# Side-chain chemistry of a minibinder against a GIY-YIG nuclease family protein

A protein surface that mixes loops with helices poses an awkward chemical problem. Hydrophobic side chains, charged groups and exposed backbone lie side by side, and a partner that displaces water from them must offer each something suitable in return. Our target, a GIY-YIG nuclease family protein from Bradyrhizobium, presents such a surface to a helical minibinder of 71 residues.

Target sequence: MALKLPRGAEREYLAIYGIVAVYVGALPSDESVVGFSRDLLHSLLTLRRQWRGLRISCAYWARDRSEARLIATEVNARLLRHPERRVLLADAKTAQRQIENTAAHMGIPLTDHQTVLMRTRSAVAFIEERIAQAQAAGELHEFNRSFRAWRLEAKQLGRGMSYSEARARLRKNLFRQILTSEVQIGSERIFPPLPGIDFSVPG

Starting binder: MPSEEESRRAKEELERIADEIFREAREKGWSRKRLLKKLAKEYNKYAPKLTPEKQREIKQELRARIEEYRR

Predicted starting complex, target first:
């Protein structure tokens, strides 16, 4: 059974937030791969070029790339590898257990995938609600001007764009600006939080 | 968190099992693929009982013996 992977706004949020997954890629042959990635969808597509039937079966999220890399490297050192193929001679459940054991032994905290998905959805929803409130309050003056310019540009390029499509693209651009920088909406600054995830617990 | 004594006993038992697997593989002419499947099954069973150091020692030992095994 394949793991649900972040897409769209959730995928963009995680890429900027900077947490990194340690994952298991399951193969039909009861073999597996273990790697790390801040963008599981990209990693899945890349891995499927080499292993067409591969599915990502589990993921655990570390504070940063350095810690995820340490765990993944040690897991690969602790499991038997095929001498010629770059796969582990362990099924997905065995590899998953080894990730858990290795992280615990190293004292590196991990957050489970479902918690990360839930908190990411909450953070995205919060940001989108704040944008909607600012729009309703008439506080997005540059948005309205940019919207008119986009429609004019699309018409000139032959790219017919509906009113709703143009607004969706502008909202996505504003969402991205909030995630990558401080964007003041009204008198407040909005930071991209990921509430309820604590990576500072000492091991 | 296996004790040092528990890990030592598990390593010794896995080594005995591996010797039996290699002996059977040679007697019956197993492919390398079949040998690897049998070894991996036993290694994965015993690995939780081994310290990380002993896991690495066994893994290195098995790899050397696998490379010596005929195809």
């Amino acid at each position: 059974m394949a793991l649900k992977l972040p897409r769209g706004a959730e995928r963009e949020y995680l890429a900027i937030y900077g947490i990194v997954a340690v994952y298991v890629g399951a193969l039909p042959s009861d073999e597996s791969v273990v790697g790390f990635s801040r963008d599981l969808l990209h990693s899945l597509l890349t891995l499927r070029r080499q292993w067409r039937g591969l599915r990502i079966s589990c993921a655990y999220w570390a504070r940063d790339r350095s810690e995820a890399r340490l765990i993944a490297t040690e897991v690969n050192a602790r499991l038997l590898r095929h001498p010629e193929r770059r796969v582990l001679l362990a099924d997905a459940k065995t590899a998953q257990r080894q990730i858990e054991n290795t992280a615990a032994h190293m004292g590196i905290p991990l957050t489970d995938h479902q918690t990360v998905l839930m908190r990411t959805r909450s953070a995205v929803a919060f940001i989108e609600e704040r944008i909607a409130q600012a729009q309703a309050a008439g506080e997005l003056h540059e948005f309205n001007r940019s919207f008119r310019a986009w429609r004019l540009e699309a018409k000139q390029l032959g790219r017919g764009m509906s009113y709703s499509e143009a607004r969706a693209r502008l909202r996505k651009n504003l969402f991205r600006q909030i995630l990558t920088s401080e964007v003041q909406i009204g008198s407040e600054r909005i930071f991209p939080p990921l509430p309820g995830i604590d990576f500072s617990v000492p091991g | 968190m296996p004790s040092e004594e528990e890990s030592r006993r598990a390593k010794e038992e896995l080594e005995r099992i591996a010797d039996e697997i290699f002996r059977e593989a040679r007697e019956k002419g197993w492919s390398r693929k079949r040998l690897l499947k049998k070894l991996a099954k036993e290694y994965n069973k015993y690995a939780p009982k081994l310290t990380p150091e002993k896991q690495r020692e066994i893994k290195q030992e098995l790899r050397a013996r696998i490379e010596e095994y005929r195809r």

All structures and binding effects described here are computed predictions, not measurements. Each trial makes one substitution in the current lead, the best binder so far.

## 1. Arginine 32 to proline

Arg32, in the binder's second helix, forms a salt bridge with target Glu84. The predicted binding call for proline is a loss, so the starting design remains the current lead. The variant cannot be placed reliably on the target. Proline lacks a backbone amide hydrogen and probably disturbs the helix.

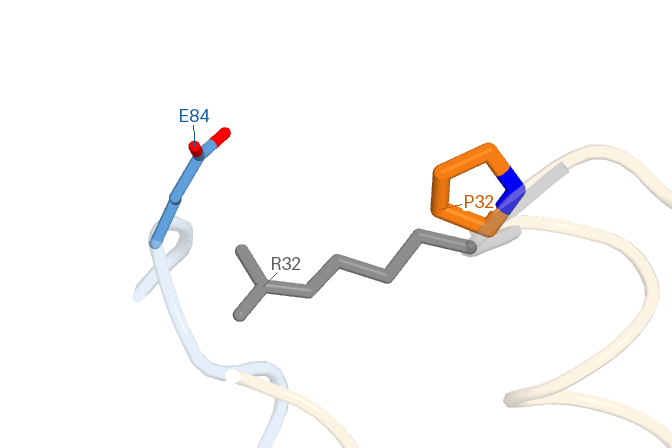
Arginine 32 to proline beside target Glu84, with the old side chain gray, the new one orange and target residues blue. Dashes in these pictures mark polar contacts in a single prediction; the text follows the consensus of the predictions, so the two can differ.

## 2. Asparagine 44 to phenylalanine

Asn44, also in the second helix, hydrogen-bonds to the backbone of target Leu89 and rests against target Thr94. With phenylalanine installed, the design is expected to be an inferior binder. No dependable bound arrangement emerges, perhaps because the ring is too bulky for the space the amide occupies.

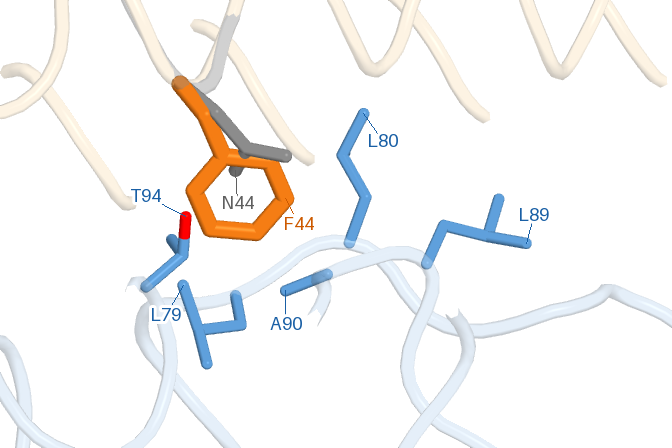
Asparagine 44 to phenylalanine, overlaid on the earlier design's pose, with target Leu89, Ala90 and Thr94.

## 3. Leucine 39 to valine

The binder's Leu39, in the same helix, only grazes target Leu80. Valine makes predicted binding no different, and leucine stays. The shorter side chain grazes Leu80 too, suggesting that little depends on this contact.

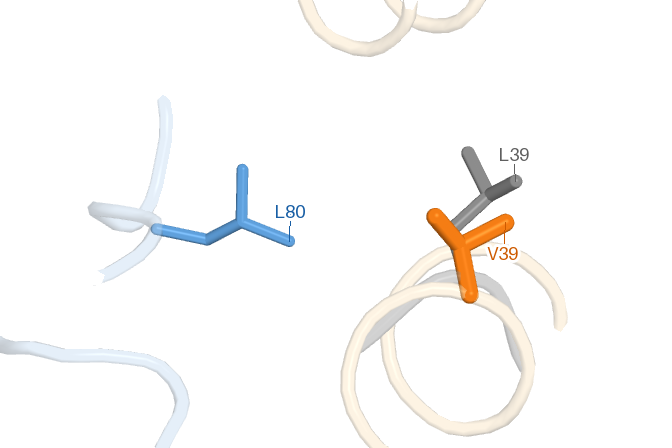
Leucine 39 to valine beside target Leu80.

## 4. Alanine 47 to asparagine

Ala47, farther along the second helix, has no lasting contact with the target. What asparagine produces is much tighter predicted binding, and this variant becomes the current lead.

Asn47 lightly touches target Arg78, Leu79 and Gln98, while binder Tyr43 gains packing against Leu79. A longer, polar side chain may suit the polar groups nearby, though such light contacts do not fully explain so large a gain.

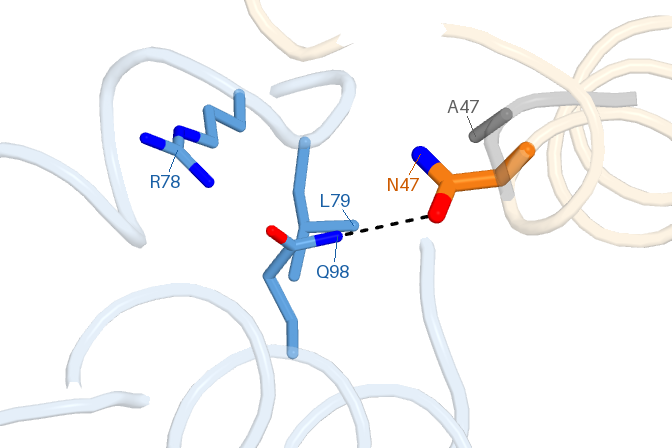
Alanine 47 to asparagine among target Arg78, Leu79 and Gln98.

## 5. Arginine 32 to leucine

Binder Arg32 still pairs with target Glu84. The leucine variant is predicted to bind more tightly than the current lead, and it is carried forward.

Leu32 merely brushes target Pro83. Elsewhere, binder Arg70 now packs against target Pro83 and Glu84, and binder Lys59 sits near the like charge of target Arg81. The salt bridge from position 32 appears dispensable, and the benefit may come indirectly through Arg70.

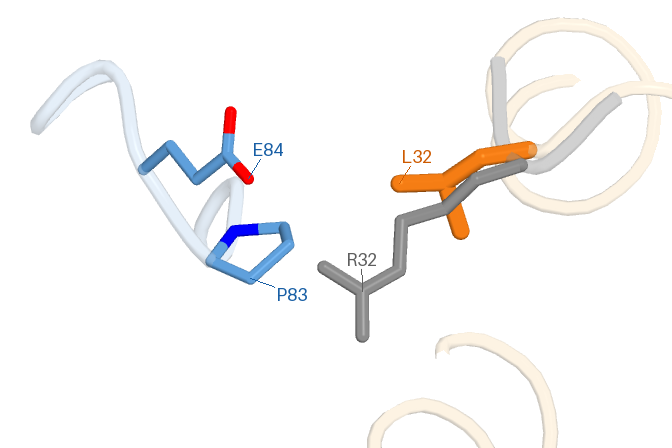
Arginine 32 to leucine beside target Pro83 and Glu84.

## 6. Lysine 59 to histidine

Lys59, in the binder's third helix, hydrogen-bonds to the backbone of target Asn76, Ala77 and Leu79 and lies against Ala77, Leu79 and Leu80. Against the current lead, the histidine variant ties on predicted affinity, so lysine stays.

Histidine keeps these contacts except the bond to Asn76, and the close approach of like charges at target Arg81 disappears. The lost bond and the relieved repulsion may offset each other.

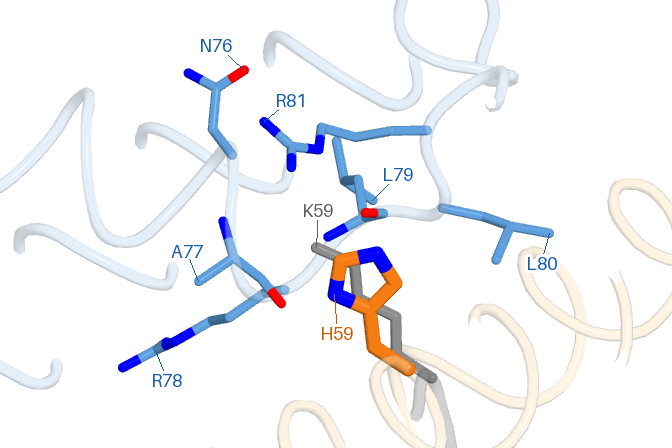
Lysine 59 to histidine along target Asn76 through Arg81.

## 7. Leucine 36 to alanine

From the second helix, Leu36 nestles against target His82, Pro83 and Leu89. The computed binding call for alanine is a loss.

Alanine reaches only Pro83, and binder Arg70 loses its packing against target Pro83 and Glu84. New contacts elsewhere, including one between binder Ala40 and target Leu80, apparently cannot compensate. Leucine's nonpolar bulk probably serves to cover this patch of loop.

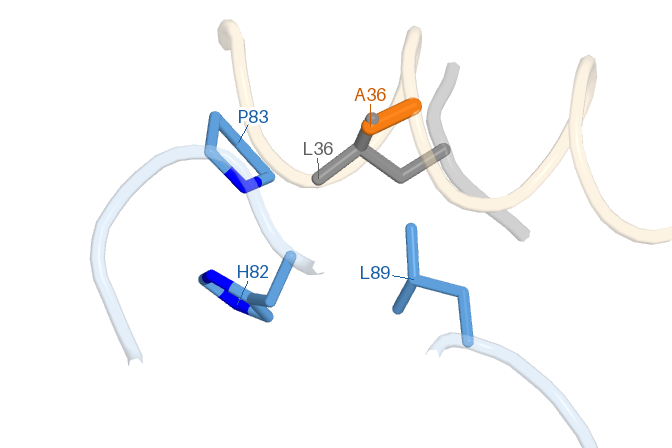
Leucine 36 to alanine facing target His82, Pro83 and Leu89.

## 8. Proline 52 to tryptophan

Pro52, early in the third helix, sits against target Arg78 and His105. With tryptophan installed, the design is modelled as an equivalent binder, and proline stays.

The indole keeps both contacts and adds target Glu74, Thr102 and Met106. The cost of accommodating a large ring may cancel the value of its extra contacts.

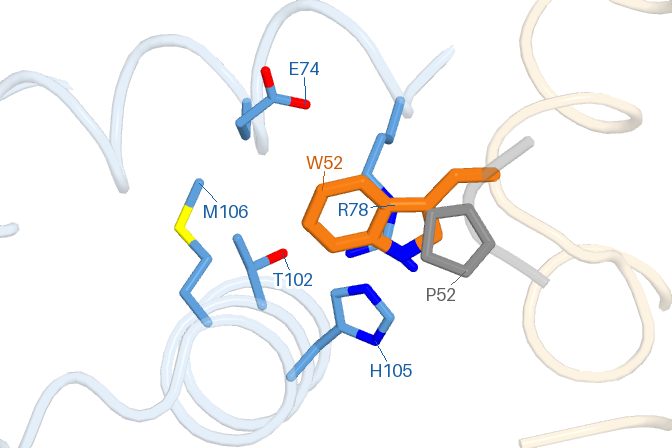
Proline 52 to tryptophan with target Glu74, Arg78, Thr102, His105 and Met106.

## 9. Asparagine 44 to histidine

Binder Asn44 bonds to the backbone of target Leu89 and touches target Thr94. Histidine makes predicted binding far weaker.

Both interactions survive, and the ring adds packing against target Leu79 and Ala90, so the contacts alone do not explain the loss. As with phenylalanine, a ring may fit poorly here, even one that can hydrogen-bond.

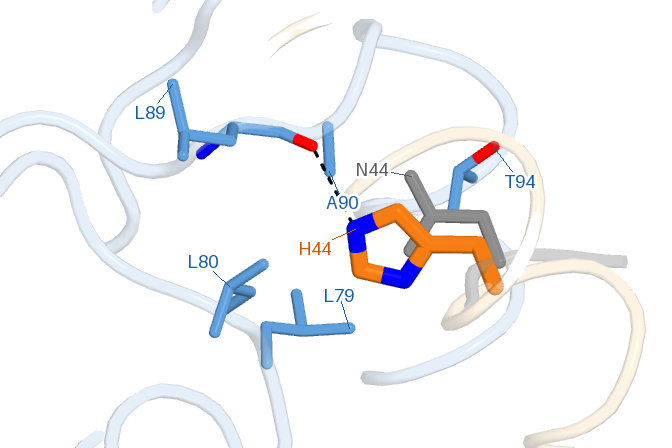
Asparagine 44 to histidine with target Leu79, Leu89, Ala90 and Thr94.

## 10. Arginine 70 to proline

Arg70, at the end of the third helix, lies against target Pro83 and forms a salt bridge with target Glu84. What proline produces is essentially unaltered binding in the prediction, and arginine stays.

Pro70 makes no persistent contact, but binder Arg71 takes over the salt bridge. That replacement may explain the tolerance, along with there being little helix left to disrupt so near the terminus.

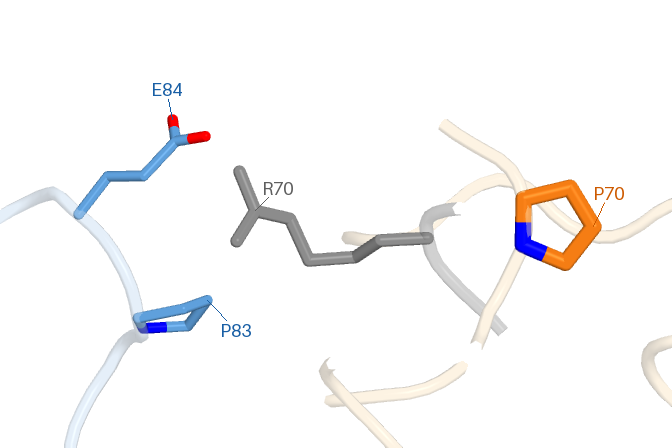
Arginine 70 to proline near target Pro83 and Glu84.

## 11. Alanine 40 to valine

Ala40, in the second helix, sets its methyl group against target Leu89. The valine variant is expected to bind far less tightly than the current lead. Its position on the target becomes uncertain. The helix probably approaches the loop too closely here to admit a larger side chain.

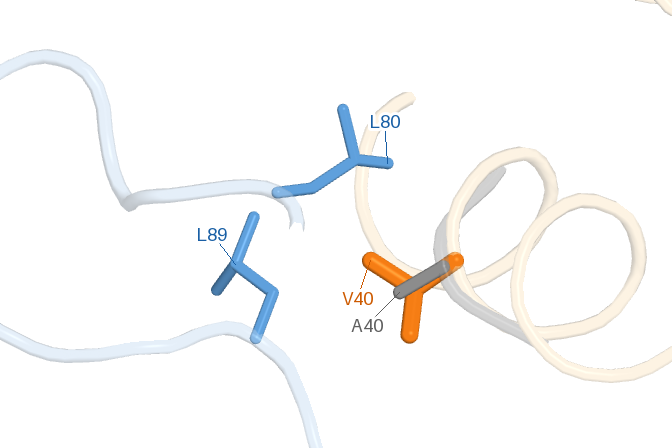
Alanine 40 to valine beside target Leu80 and Leu89.

## 12. Tyrosine 43 to alanine

Tyr43, one turn along the same helix, hydrogen-bonds to the backbone of target Arg78 and leans on target Leu79 and Leu80. The alanine variant wins on predicted affinity and becomes the current lead.

Ala43 has no sustained target contact. Binder Gln55 gains a hydrogen bond to target Gln98, and binder Ile66 replaces binder Leu62 against target Leu80, while binder Lys59 loses its bond to target Ala77. Removing the ring may let the helices settle more favorably, so a residue with many contacts need not be an asset.

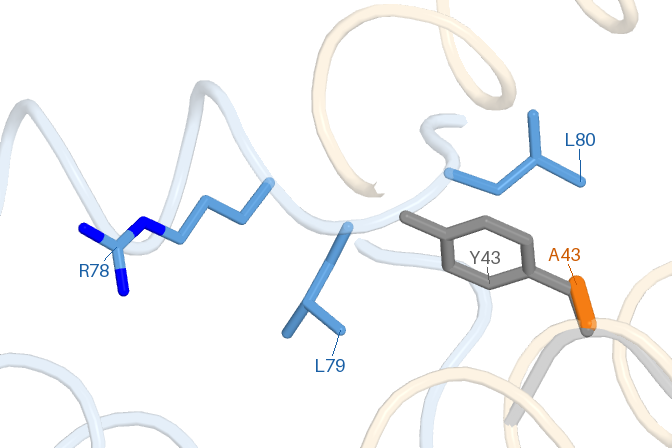
Tyrosine 43 to alanine facing target Arg78, Leu79 and Leu80.

## 13. Isoleucine 66 to methionine

Ile66, in the third helix, now rests on target Leu80. The predicted binding call for methionine is a large loss.

Methionine still meets Leu80, as does binder Leu39, but binder Asn47 loses the hydrogen bond it makes to the backbone of target Arg78 in the current lead. Exchanging a branched side chain for a longer, flexible one may disturb the fit some distance away.

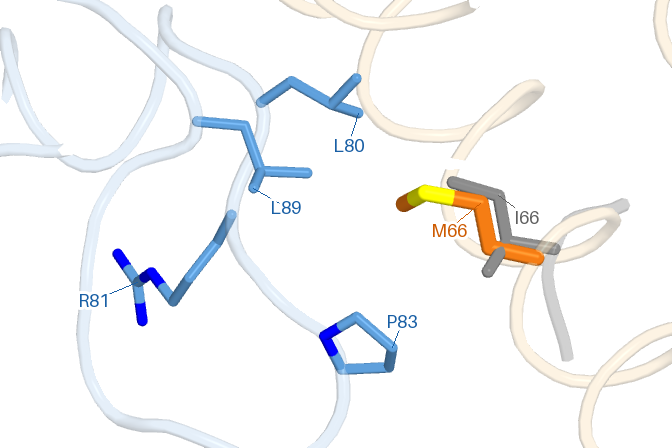
Isoleucine 66 to methionine with target Leu80, Arg81, Pro83 and Leu89.

## 14. Asparagine 44 to phenylalanine

The binder now carries Leu32, Ala43 and Asn47, and its Asn44 still engages the target's Leu89 backbone and Thr94. With phenylalanine installed, the design is predicted to be a far inferior binder. Again it finds no reliable placement, suggesting that trimming neighboring position 43 makes no room for a ring here.

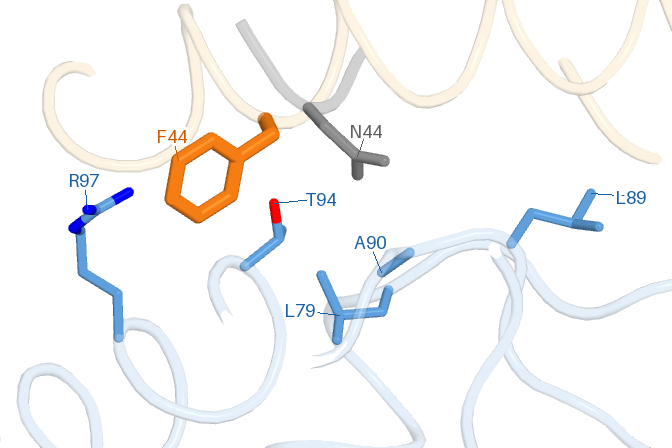
Asparagine 44 to phenylalanine with target Leu79, Leu89, Ala90, Thr94 and Arg97.

## 15. Arginine 70 to isoleucine

Binder Arg70 touches target Pro83 and pairs with target Glu84. Isoleucine leaves computed binding about the same, and arginine stays.

Ile70 keeps only the Pro83 contact, while binder Arg56 gains packing against target Ala77. Together with the proline result, this suggests that arginine is not essential at position 70.

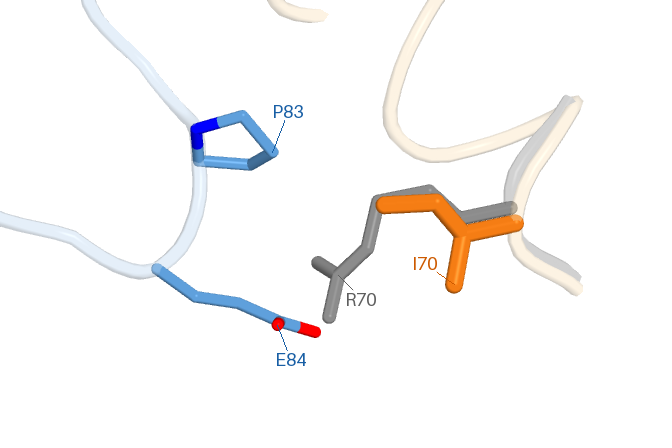
Arginine 70 to isoleucine near target Pro83 and Glu84.

## 16. Proline 52 to tryptophan

With Ala43 in the binder, Pro52 still meets target Arg78 and His105. What tryptophan produces is, once more, unaltered predicted binding, and the current lead stands.

Trp52 again spreads onto target Glu74, Thr102 and Met106, and its backbone hydrogen-bonds to Arg78. Meanwhile, binder Met1 leaves His105, and binder Lys59 loses contact with target Asn76 and Ala77. The gains and losses plausibly balance.

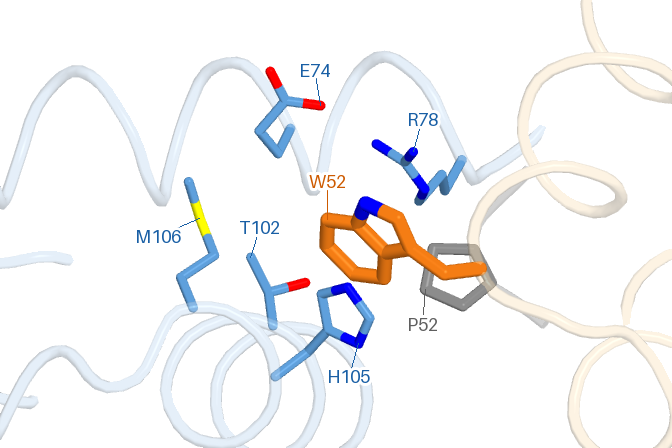
Proline 52 to tryptophan among target Glu74, Arg78, Thr102, His105 and Met106.

## 17. Glutamate 67 to phenylalanine

Glu67, in the third helix, makes only glancing contact with target Pro83. The phenylalanine variant is expected to bind less tightly than the current lead.

The ring finds no stable partner on the target. The contacts offer little explanation, though replacing a well-solvated charge with an exposed hydrophobic group may be unfavorable.

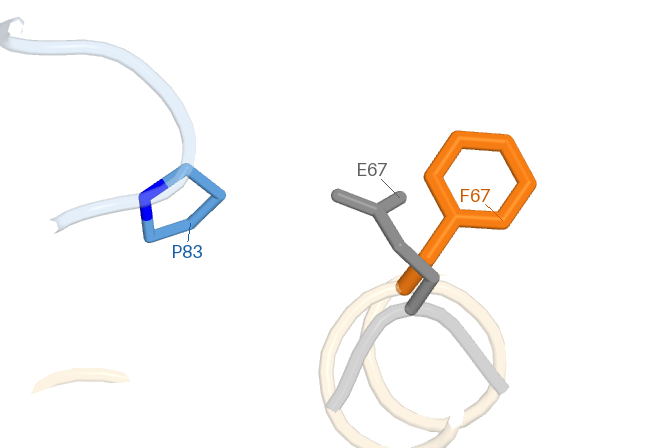
Glutamate 67 to phenylalanine near target Pro83.

## 18. Alanine 40 to methionine

Binder Ala40 remains against target Leu89. Against the current lead, the methionine variant loses heavily on predicted affinity.

Met40 reaches target Asp30, Leu89 and Ala90, but the binder shifts. Its Asn44 loses hold of target Leu89 and Thr94, and its Asn47 loses the bond to the backbone of target Arg78. As with valine, added bulk probably prevents the helix from seating closely.

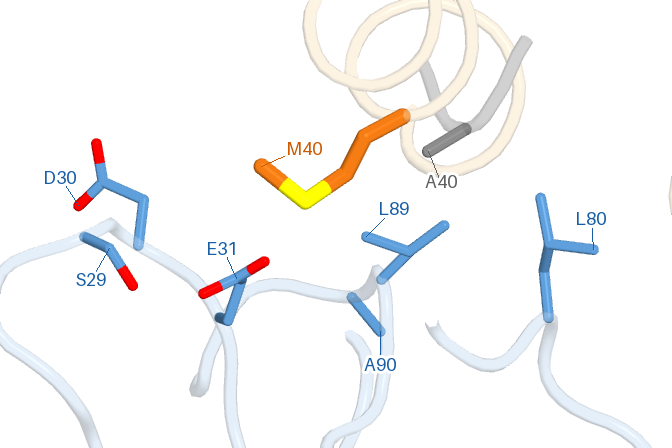
Alanine 40 to methionine with target Asp30, Leu80, Leu89 and Ala90.

## The best design and what the target wants

The best design is the one from trial 12, combining alanine 47 to asparagine, arginine 32 to leucine and tyrosine 43 to alanine. It is predicted to bind far better than the start, with a confidently modelled interface.

Final binder: MPSEEESRRAKEELERIADEIFREAREKGWSLKRLLKKLAKEANKYNPKLTPEKQREIKQELRARIEEYRR

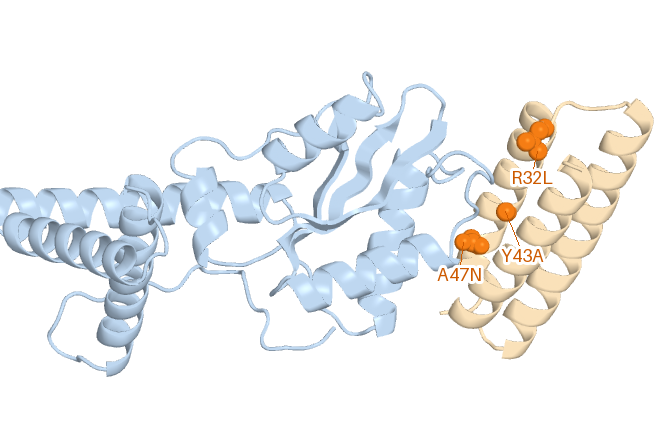
The final complex, with the target pale blue, the binder pale orange and the side chains that differ from the start as orange spheres.

The predictions favor a binder that covers the target's hydrophobic loop residues with closely sized side chains. That means leucine at binder position 36 against target His82, Pro83 and Leu89, a small alanine at 40 against Leu89, and isoleucine at 66 against target Leu80.

They also favor polar groups that meet the target's backbone: binder Asn44 at target Leu89, binder Asn47 at target Arg78, and binder Lys59 at target Asn76 and Leu79, although histidine serves about as well at 59. Binder Gln55 and Arg56 add polar contacts with target Gln98 and Glu74, respectively, but neither is tested directly. Binder positions 39, 52 and 70 tolerate the substitutions tried, while leucine is preferred to arginine at 32 and alanine to tyrosine at 43.

The changes to avoid in the binder, according to the predictions, are extra bulk at 40, rings at 44 and methionine at 66, followed by proline at 32, alanine at 36 and phenylalanine at 67.